The binder covered a surface of strands, helices and loops on a polymerase nucleotidyl transferase domain-containing protein from Cyanophyceae, where hydrophobic side chains lay among charged and polar ones.

Target sequence: MNPKIQQIIQKLKTEFEQLYQNRLVTLILFGSQARGDADIGSDIDVLVVLKGTVQVGQEIKRTGQLIADLSLQNNEVINCIFMEENRFLHRQGPLLRNIRKEGILL

The binder was a nanobody (VHH), which met this surface through its three complementarity-determining loops (CDR1 to CDR3) and part of its framework.

Starting design: EVQLVESGGGLVQAGGSLRLSCAASGFTVSSNPMGWYRQAPGKQRVVVASIFLPDFILYANSVKGRFTISRDNAKNTVYLQMNSLKPEDTAVYYCARRPSHDDDDDISWGQGTQVTVSS

Folding the sequences together gives this model.
Amino acid sequence: MNPKIQQIIQKLKTEFEQLYQNRLVTLILFGSQARGDADIGSDIDVLVVLKGTVQVGQEIKRTGQLIADLSLQNNEVINCIFMEENRFLHRQGPLLRNIRKEGILL
Amino acid sequence: EVQLVESGGGLVQAGGSLRLSCAASGFTVSSNPMGWYRQAPGKQRVVVASIFLPDFILYANSVKGRFTISRDNAKNTVYLQMNSLKPEDTAVYYCARRPSHDDDDDISWGQGTQVTVSS
């Protein structure tokens, strides 16, 4: 994994750990960065797994400025998907199949 | 009462292998997400490998391809097979249980087992 991408991910992890504290279950890198086939300009795709009910619109509002600042500071697109722990553990489908195959724990 | 007891740590030369065991009691390993974490001197504890329900496994990038997490449901035990060990793998390794229920129980930790990799 590119050292620049590693530094961005470490910053994101630190910020989300502070923001969510014990509600944060896990952060998982997926997509091309996790597979190792990313091109220059590829998105940084992160799954954010949270305890309790997740209203995606609320989480986007809560994290929007943080994600935007990191993206602009580093000229990289950061894409976060928010998911309830129960859904992460038990649901099937293309997204979770890919994450289970290629995901990297952060 | 939940208990996690790690074993199998020790001193090993770079390139060597170790297998860590985590004997669990007070819960079933097949019903809970389980993981291995490590803490190097002066560093924060970080995740190394996890088994999520029902049976999918993820690794940290630094160990993927070298470490294998597994479990034996009959023995209620989780393992970490560590191959191609490097000096940077030196750490105290902790077994962890993350409750999958809606009651907000905290992560249960073992006491840890020291792994030292010499060059």
């Amino acid at each position: 994994m590119n050292p620049k991408i590693q530094q961005i991910i470490q910053k994101l992890k630190t910020e989300f750990e502070q923001l969510y504290q014990n509600r944060l279950v896990t952060l998982i890198l997926f997509g091309s960065q996790a597979r190792g086939d990313a091109d220059i300009g590829s998105d940084i795709d992160v799954l954010v797994v949270l305890k309790g009910t997740v209203q995606v619109g609320q989480e986007i509002k809560r994290t929007g400025q943080l994600i935007a600042d990191l993206s602009l500071q580093n000229n990289e697109v950061i894409n976060c998907i928010f998911m309830e722990e129960n859904r992460f553990l038990h649901r099937q489908g293309p997204l979770l199949r890919n994450i289970r195959k290629e995901g990297i724990l952060l | 009462e939940v208990q996690l007891v790690e074993s199998g740590g020790g001193l090993v030369q770079a390139g060597g292998s170790l297998r860590l065991s985590c004997a669990a009691s007070g819960f079933t390993v097949s019903s809970n997400p389980m993981g291995w974490y490590r803490q190097a001197p002066g560093k924060q504890r970080v995740v190394v490998a996890s088994i999520f329900l029902p049976d999918f496994i993820l690794y940290a990038n630094s160990v993927k391809g070298r470490f294998t997490i597994s479990r034996d449901n009959a023995k209620n035990t989780v393992y970490l097979q560590m191959n191609s060990l490097k000096p940077e793998d030196t750490a105290v390794y902790y077994c962890a249980r993350r409750p999958s229920h809606d009651d907000d129980d905290d992560i249960s930790w073992g006491q840890g087992t020291q792994v030292t990799v010499s060059s």

All structures and changes in binding came from computational predictions, and none was measured. Each substitution was made in the binder, on the best design so far. Residues are numbered sequentially along each chain, not by an antibody scheme.

## Variant 1: position 52

With phenylalanine 52 to threonine, predicted binding deteriorated relative to the starting design. In CDR2, Phe52 had rested against the target's Phe88, Leu89 and Leu105, whereas the variant could not be placed reliably. Threonine was probably too small and polar to cover this hydrophobic cluster.

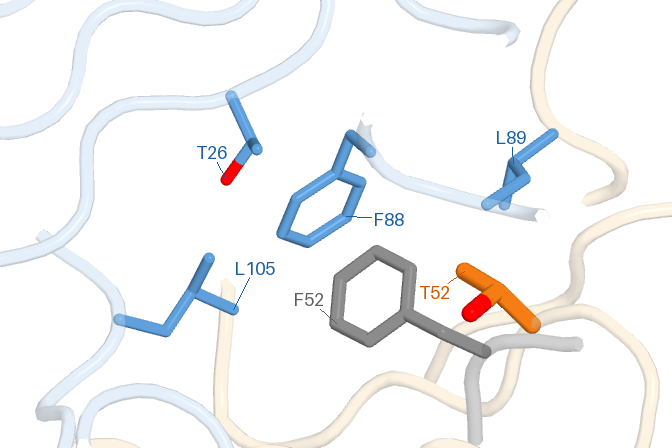
Phenylalanine 52 (gray) to threonine (orange), with target Thr26, Phe88, Leu89 and Leu105 in blue. In every panel, a dashed line is a polar contact in that particular model; the text goes by what most predictions agree on, which may be fewer bonds.

## Variant 2: position 58

Modelling placed leucine 58 to methionine below the starting design. Leu58, also in CDR2, had contacted the target's Ile28, Arg100, Gly103 and Leu105. No dependable binding geometry emerged with methionine, suggesting that a flexible, unbranched chain could not stand in for leucine's shape.

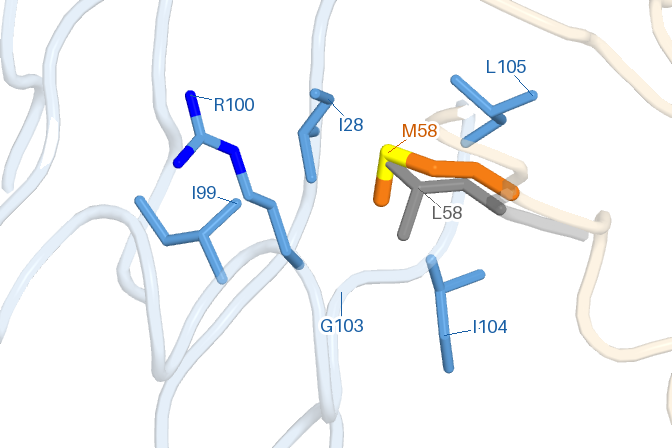
Leucine 58 to methionine, near target Ile28, Arg100, Gly103 and Leu105.

## Variant 3: position 59

Changing tyrosine 59 to valine was expected to impair engagement with the target. Tyr59 had formed a backbone-to-backbone hydrogen bond with the target's Leu105, and the variant's placement was uncertain. Valine retains the same backbone groups, so this contact alone did not explain the loss.

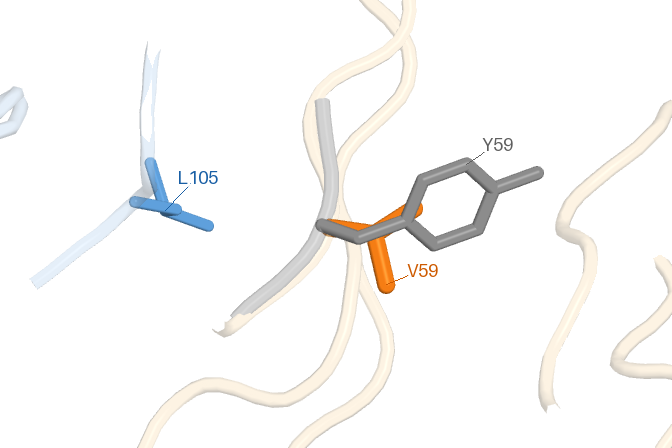
Tyrosine 59 to valine, beside target Leu105.

## Variant 4: position 98

For arginine 98 to valine, the predicted outcome was a loss of affinity. In CDR3, Arg98 had lain against the target's Val25. The variant gave no well-defined complex, perhaps in part because valine lacked arginine's reach.

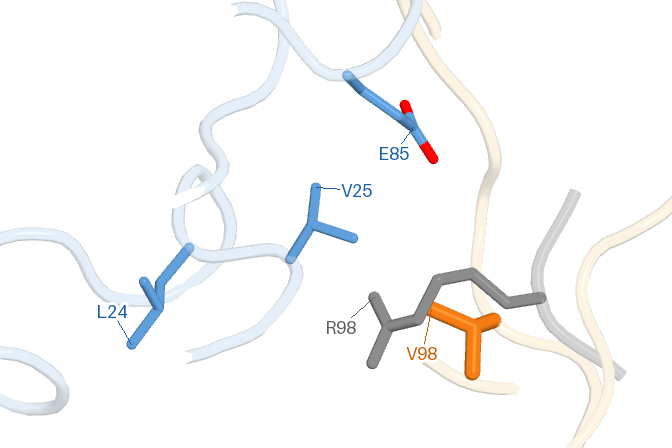
Arginine 98 to valine, with target Leu24, Val25 and Glu85.

## Variant 5: position 56

With phenylalanine 56 to histidine, modelled binding appeared diminished. The CDR2 residue Phe56 had leaned on the target's Phe88 and Arg100, but histidine's contacts could not be established. Its more polar ring may have been a poorer partner for Phe88.

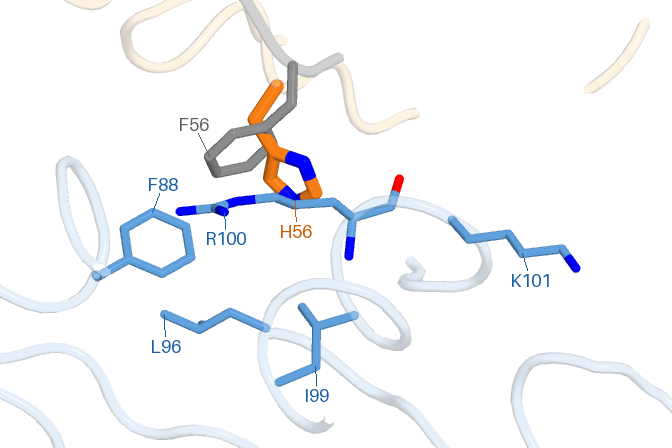
Phenylalanine 56 to histidine, overlaid on the earlier pose, near target Phe88, Ile99 and Arg100.

## Variant 6: position 58

After the substitution of leucine 58 to tyrosine, computed binding deteriorated. No trustworthy pose was obtained. The bulky phenol ring plausibly did not fit the space that leucine occupied among the target's Ile28, Arg100, Gly103 and Leu105.

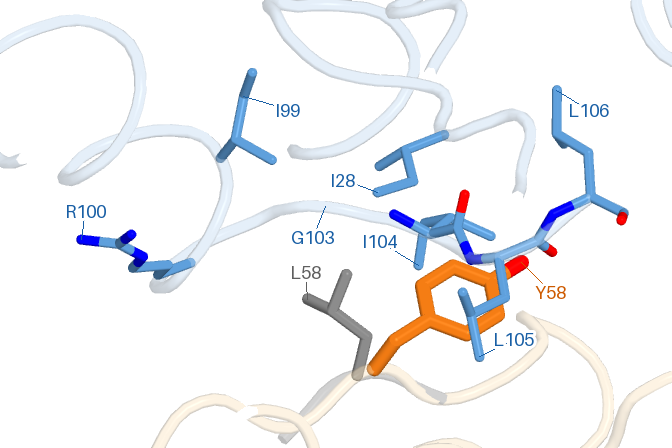
Leucine 58 to tyrosine, overlaid on the earlier pose, near target Ile28, Gly103 and Leu105.

## Variant 7: position 98

The prediction for arginine 98 to aspartate fell below that for the starting design. The binder's position was left unresolved, and a short, negatively charged side chain seemed ill suited to replace arginine against the target's nonpolar Val25.

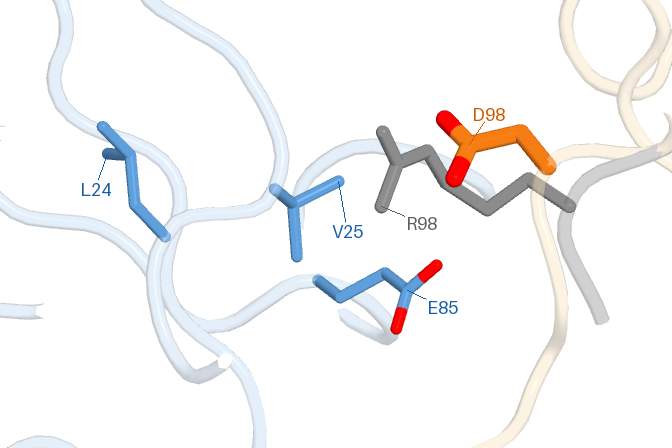
Arginine 98 to aspartate, overlaid on the earlier pose, with target Leu24, Val25 and Glu85.

## Variant 8: position 56

A binder carrying phenylalanine 56 to aspartate was predicted to engage the target less well. Although aspartate might in principle pair with the target's Arg100, no convincing complex resulted, and losing nonpolar contact with the target's Phe88 probably mattered more. The starting design remained the best so far.

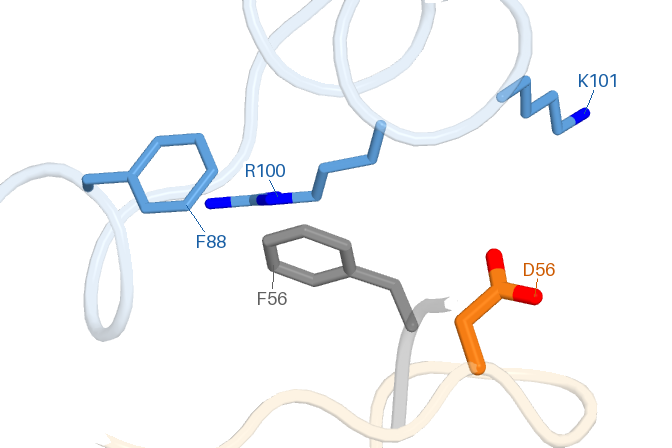
Phenylalanine 56 to aspartate, with target Phe88, Arg100 and Lys101.

## Variant 9: position 53

For leucine 53 to serine, the predicted outcome was a large gain of affinity. In CDR2, Leu53 had only grazed the target's Leu89, and serine made no persistent contact, so direct interactions did not account for the gain. A small polar residue may have helped the loop settle. Ser53 was carried forward.

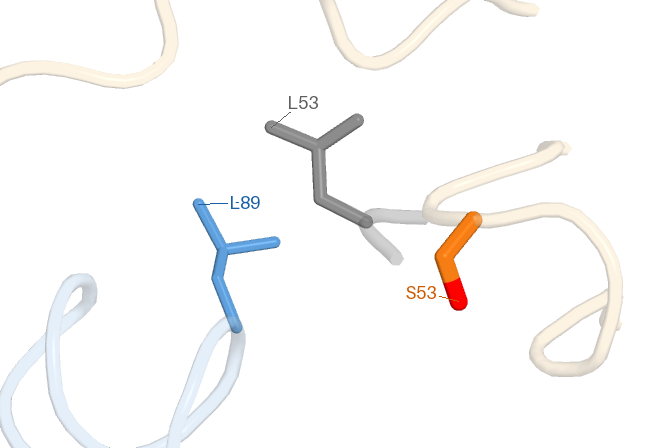
Leucine 53 to serine, with target Leu89.

## Variant 10: position 50

With serine 50 to methionine, modelled binding appeared enhanced over the best design so far. Ser50 in CDR2 had scarcely reached the target's Leu105, whereas the longer, nonpolar methionine packed against it, probably burying more hydrophobic surface. Elsewhere, the binder's Asp106 gained a hydrogen bond to the target's Asn22. Met50 was kept alongside Ser53.

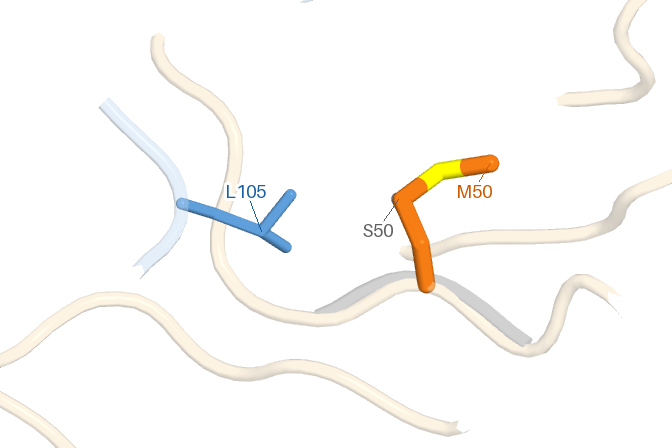
Serine 50 to methionine, with target Leu105.

## Variant 11: position 58

With leucine 58 to isoleucine, predicted binding deteriorated sharply relative to the best design so far. There, Leu58 had nestled against the target's Ile28, Gly103 and Leu105, but the variant had no reliable pose. The two side chains differ only in where they branch, which pointed to a strict requirement for shape.

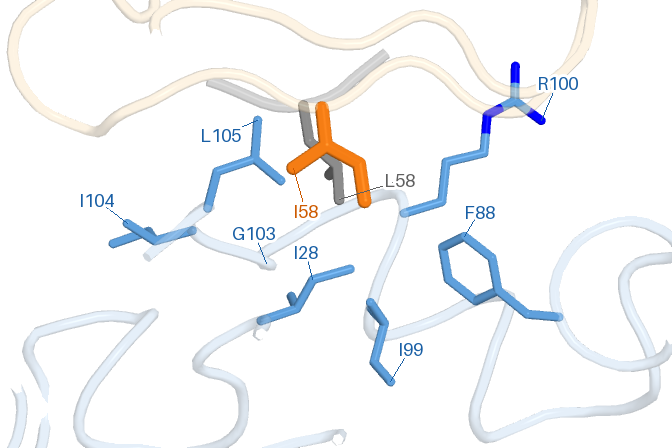
Leucine 58 to isoleucine, near target Ile28, Ile99, Gly103 and Leu105.

## Variant 12: position 56

Modelling ranked phenylalanine 56 to glutamine below the best design so far. Phe56 had touched the target's Phe88, Ile99 and Arg100, whereas glutamine lay against the target's Arg97 and Arg100 and hydrogen-bonded to the latter.

The binder also shifted. Its Pro33 met the target's His90, while the target's Arg100 gained packing from binder Phe52 and a backbone-to-backbone hydrogen bond with binder Ile57. In exchange, the binder's Arg98 lost both its packing on target Val25 and the hydrogen bond it had by then formed to that residue's backbone, and binder Asp106 lost its bond to target Asn22. The new contacts apparently did not compensate.

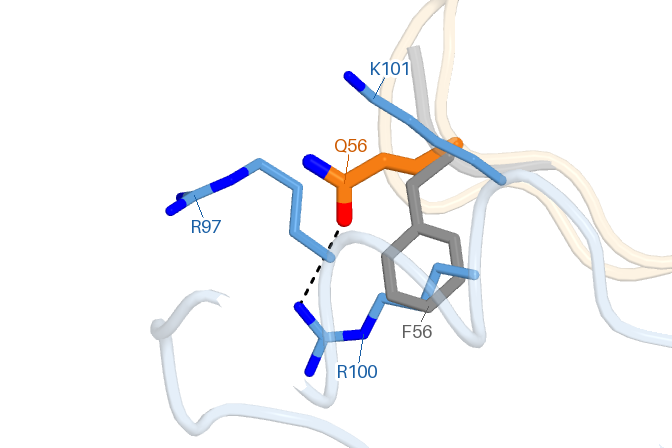
Phenylalanine 56 to glutamine, with the old binder overlaid on the new pose, beside target Arg97, Arg100 and Lys101.

## Variant 13: position 98

Changing arginine 98 to leucine was expected to weaken engagement. Leucine preserved the packing against the target's Val25 but lost the hydrogen bond to its backbone, suggesting that nonpolar contact supplied only part of arginine's contribution.

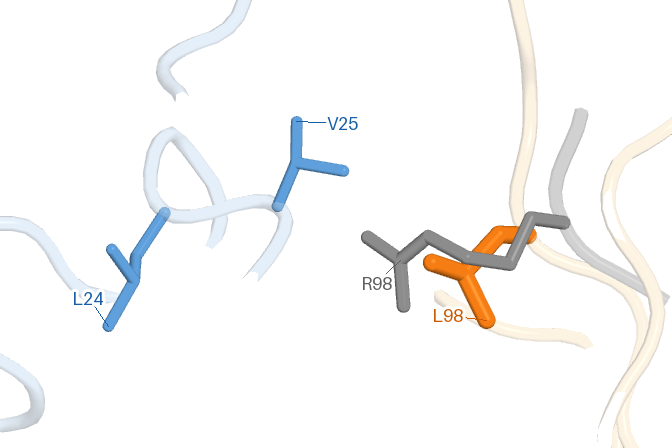
Arginine 98 to leucine, with target Leu24 and Val25.

## Variant 14: position 98

For arginine 98 to glycine, a large loss of affinity was predicted. The complex could not be modelled with confidence. Glycine has no side chain to pack against or hydrogen-bond to the target's Val25, and it may also have loosened CDR3.

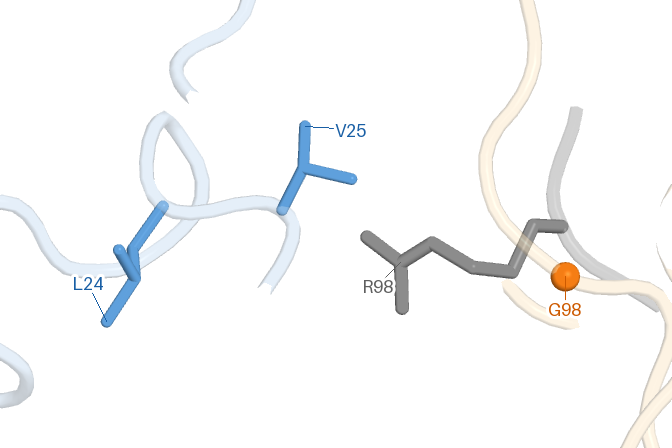
Arginine 98 to glycine, with target Leu24 and Val25.

## Variant 15: position 98

With arginine 98 to aspartate, this time alongside Met50 and Ser53, computed binding appeared greatly diminished. Again no dependable pose emerged. Arginine can donate hydrogen bonds to backbone carbonyls, whereas a short carboxylate cannot, which probably left the target's Val25 without its partner.

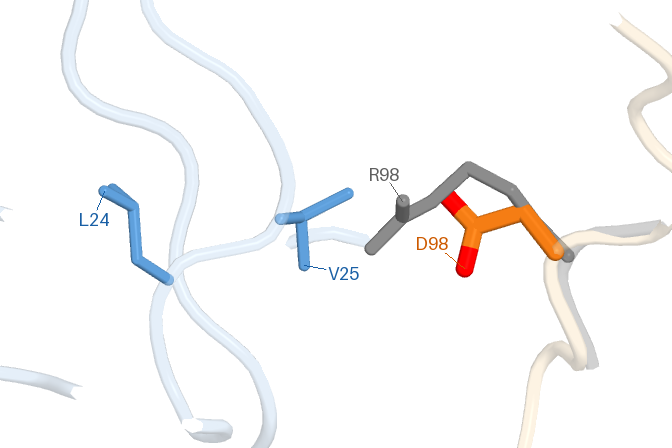
Arginine 98 to aspartate, overlaid on the earlier pose, with target Leu24 and Val25.

## Variant 16: position 58

After the substitution of leucine 58 to histidine, predicted binding worsened greatly. The variant's contacts were uncertain, but a flat, polar ring was presumably a poor match for the nonpolar site formed by the target's Ile28, Gly103 and Leu105.

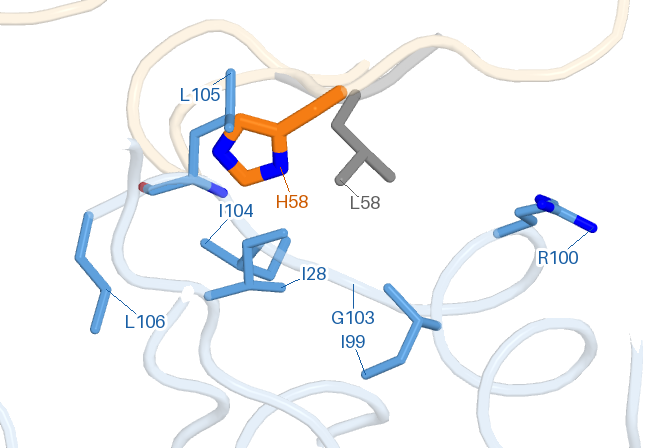
Leucine 58 to histidine, overlaid on the earlier pose, near target Ile28, Gly103 and Leu105.

## Variant 17: position 56

Modelling placed phenylalanine 56 to methionine far above the best design so far. Methionine kept the contacts with the target's Phe88, Ile99 and Arg100. In addition, the binder's Phe52 gained packing against target Thr26 and regained it against target Leu105, and binder Asp55 formed a backbone hydrogen bond to target Arg100. Unlike the polar replacements, methionine probably preserved the hydrophobic contact, while its flexibility may have let neighboring residues fit more closely. Met56 was retained.

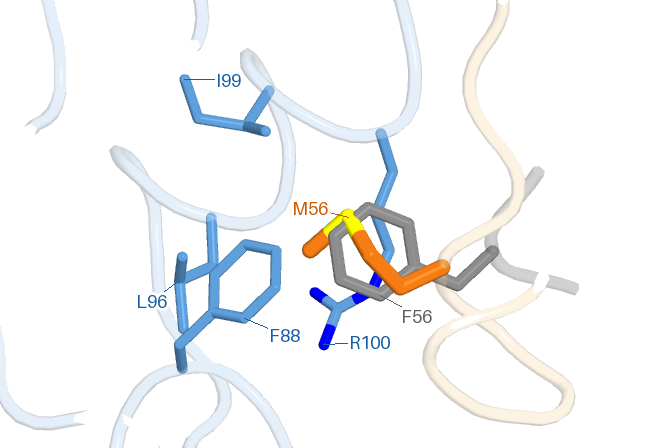
Phenylalanine 56 to methionine, with target Phe88, Leu96, Ile99 and Arg100.

## Final design and the target's preferences

The best design overall combined serine 50 to methionine, leucine 53 to serine and phenylalanine 56 to methionine. Its predicted binding was far better than that of the starting design, and its interface was modelled with confidence.

Final design: EVQLVESGGGLVQAGGSLRLSCAASGFTVSSNPMGWYRQAPGKQRVVVAMIFSPDMILYANSVKGRFTISRDNAKNTVYLQMNSLKPEDTAVYYCARRPSHDDDDDISWGQGTQVTVSS

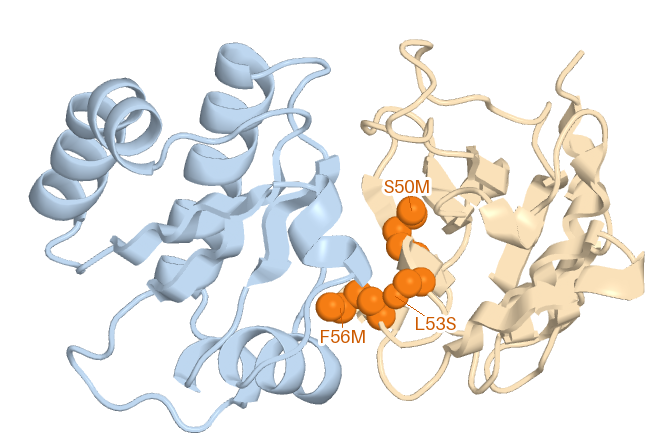
The final complex, with the target pale blue, the binder pale orange and the substituted side chains Met50, Ser53 and Met56 as orange spheres.

The predictions favored a hydrophobic CDR2 face over the target's Ile28, Phe88, Leu89, Ile99 and Leu105. On the binder, this meant a long nonpolar side chain at position 50, an aromatic ring at 52, flexible methionine at 56 and specifically leucine at 58. At position 53, which made little contact, small polar serine was preferred to leucine.

Around this core, the binder's Tyr59 paired its backbone with target Leu105, and framework residues Val47 and Lys64 rested on target Leu105 and Ile104, respectively. In CDR3, Asp106 hydrogen-bonded to target Asn22, and position 98 favored a long hydrogen-bond donor: arginine reached the backbone of target Leu24 and Val25, despite the nearby like charge of target Lys51.

The predictions argued against smaller, branched residues at binder positions 52 and 59, polar or acidic residues at 56, even conservative changes at 58, and nonpolar, very small or acidic replacements at 98.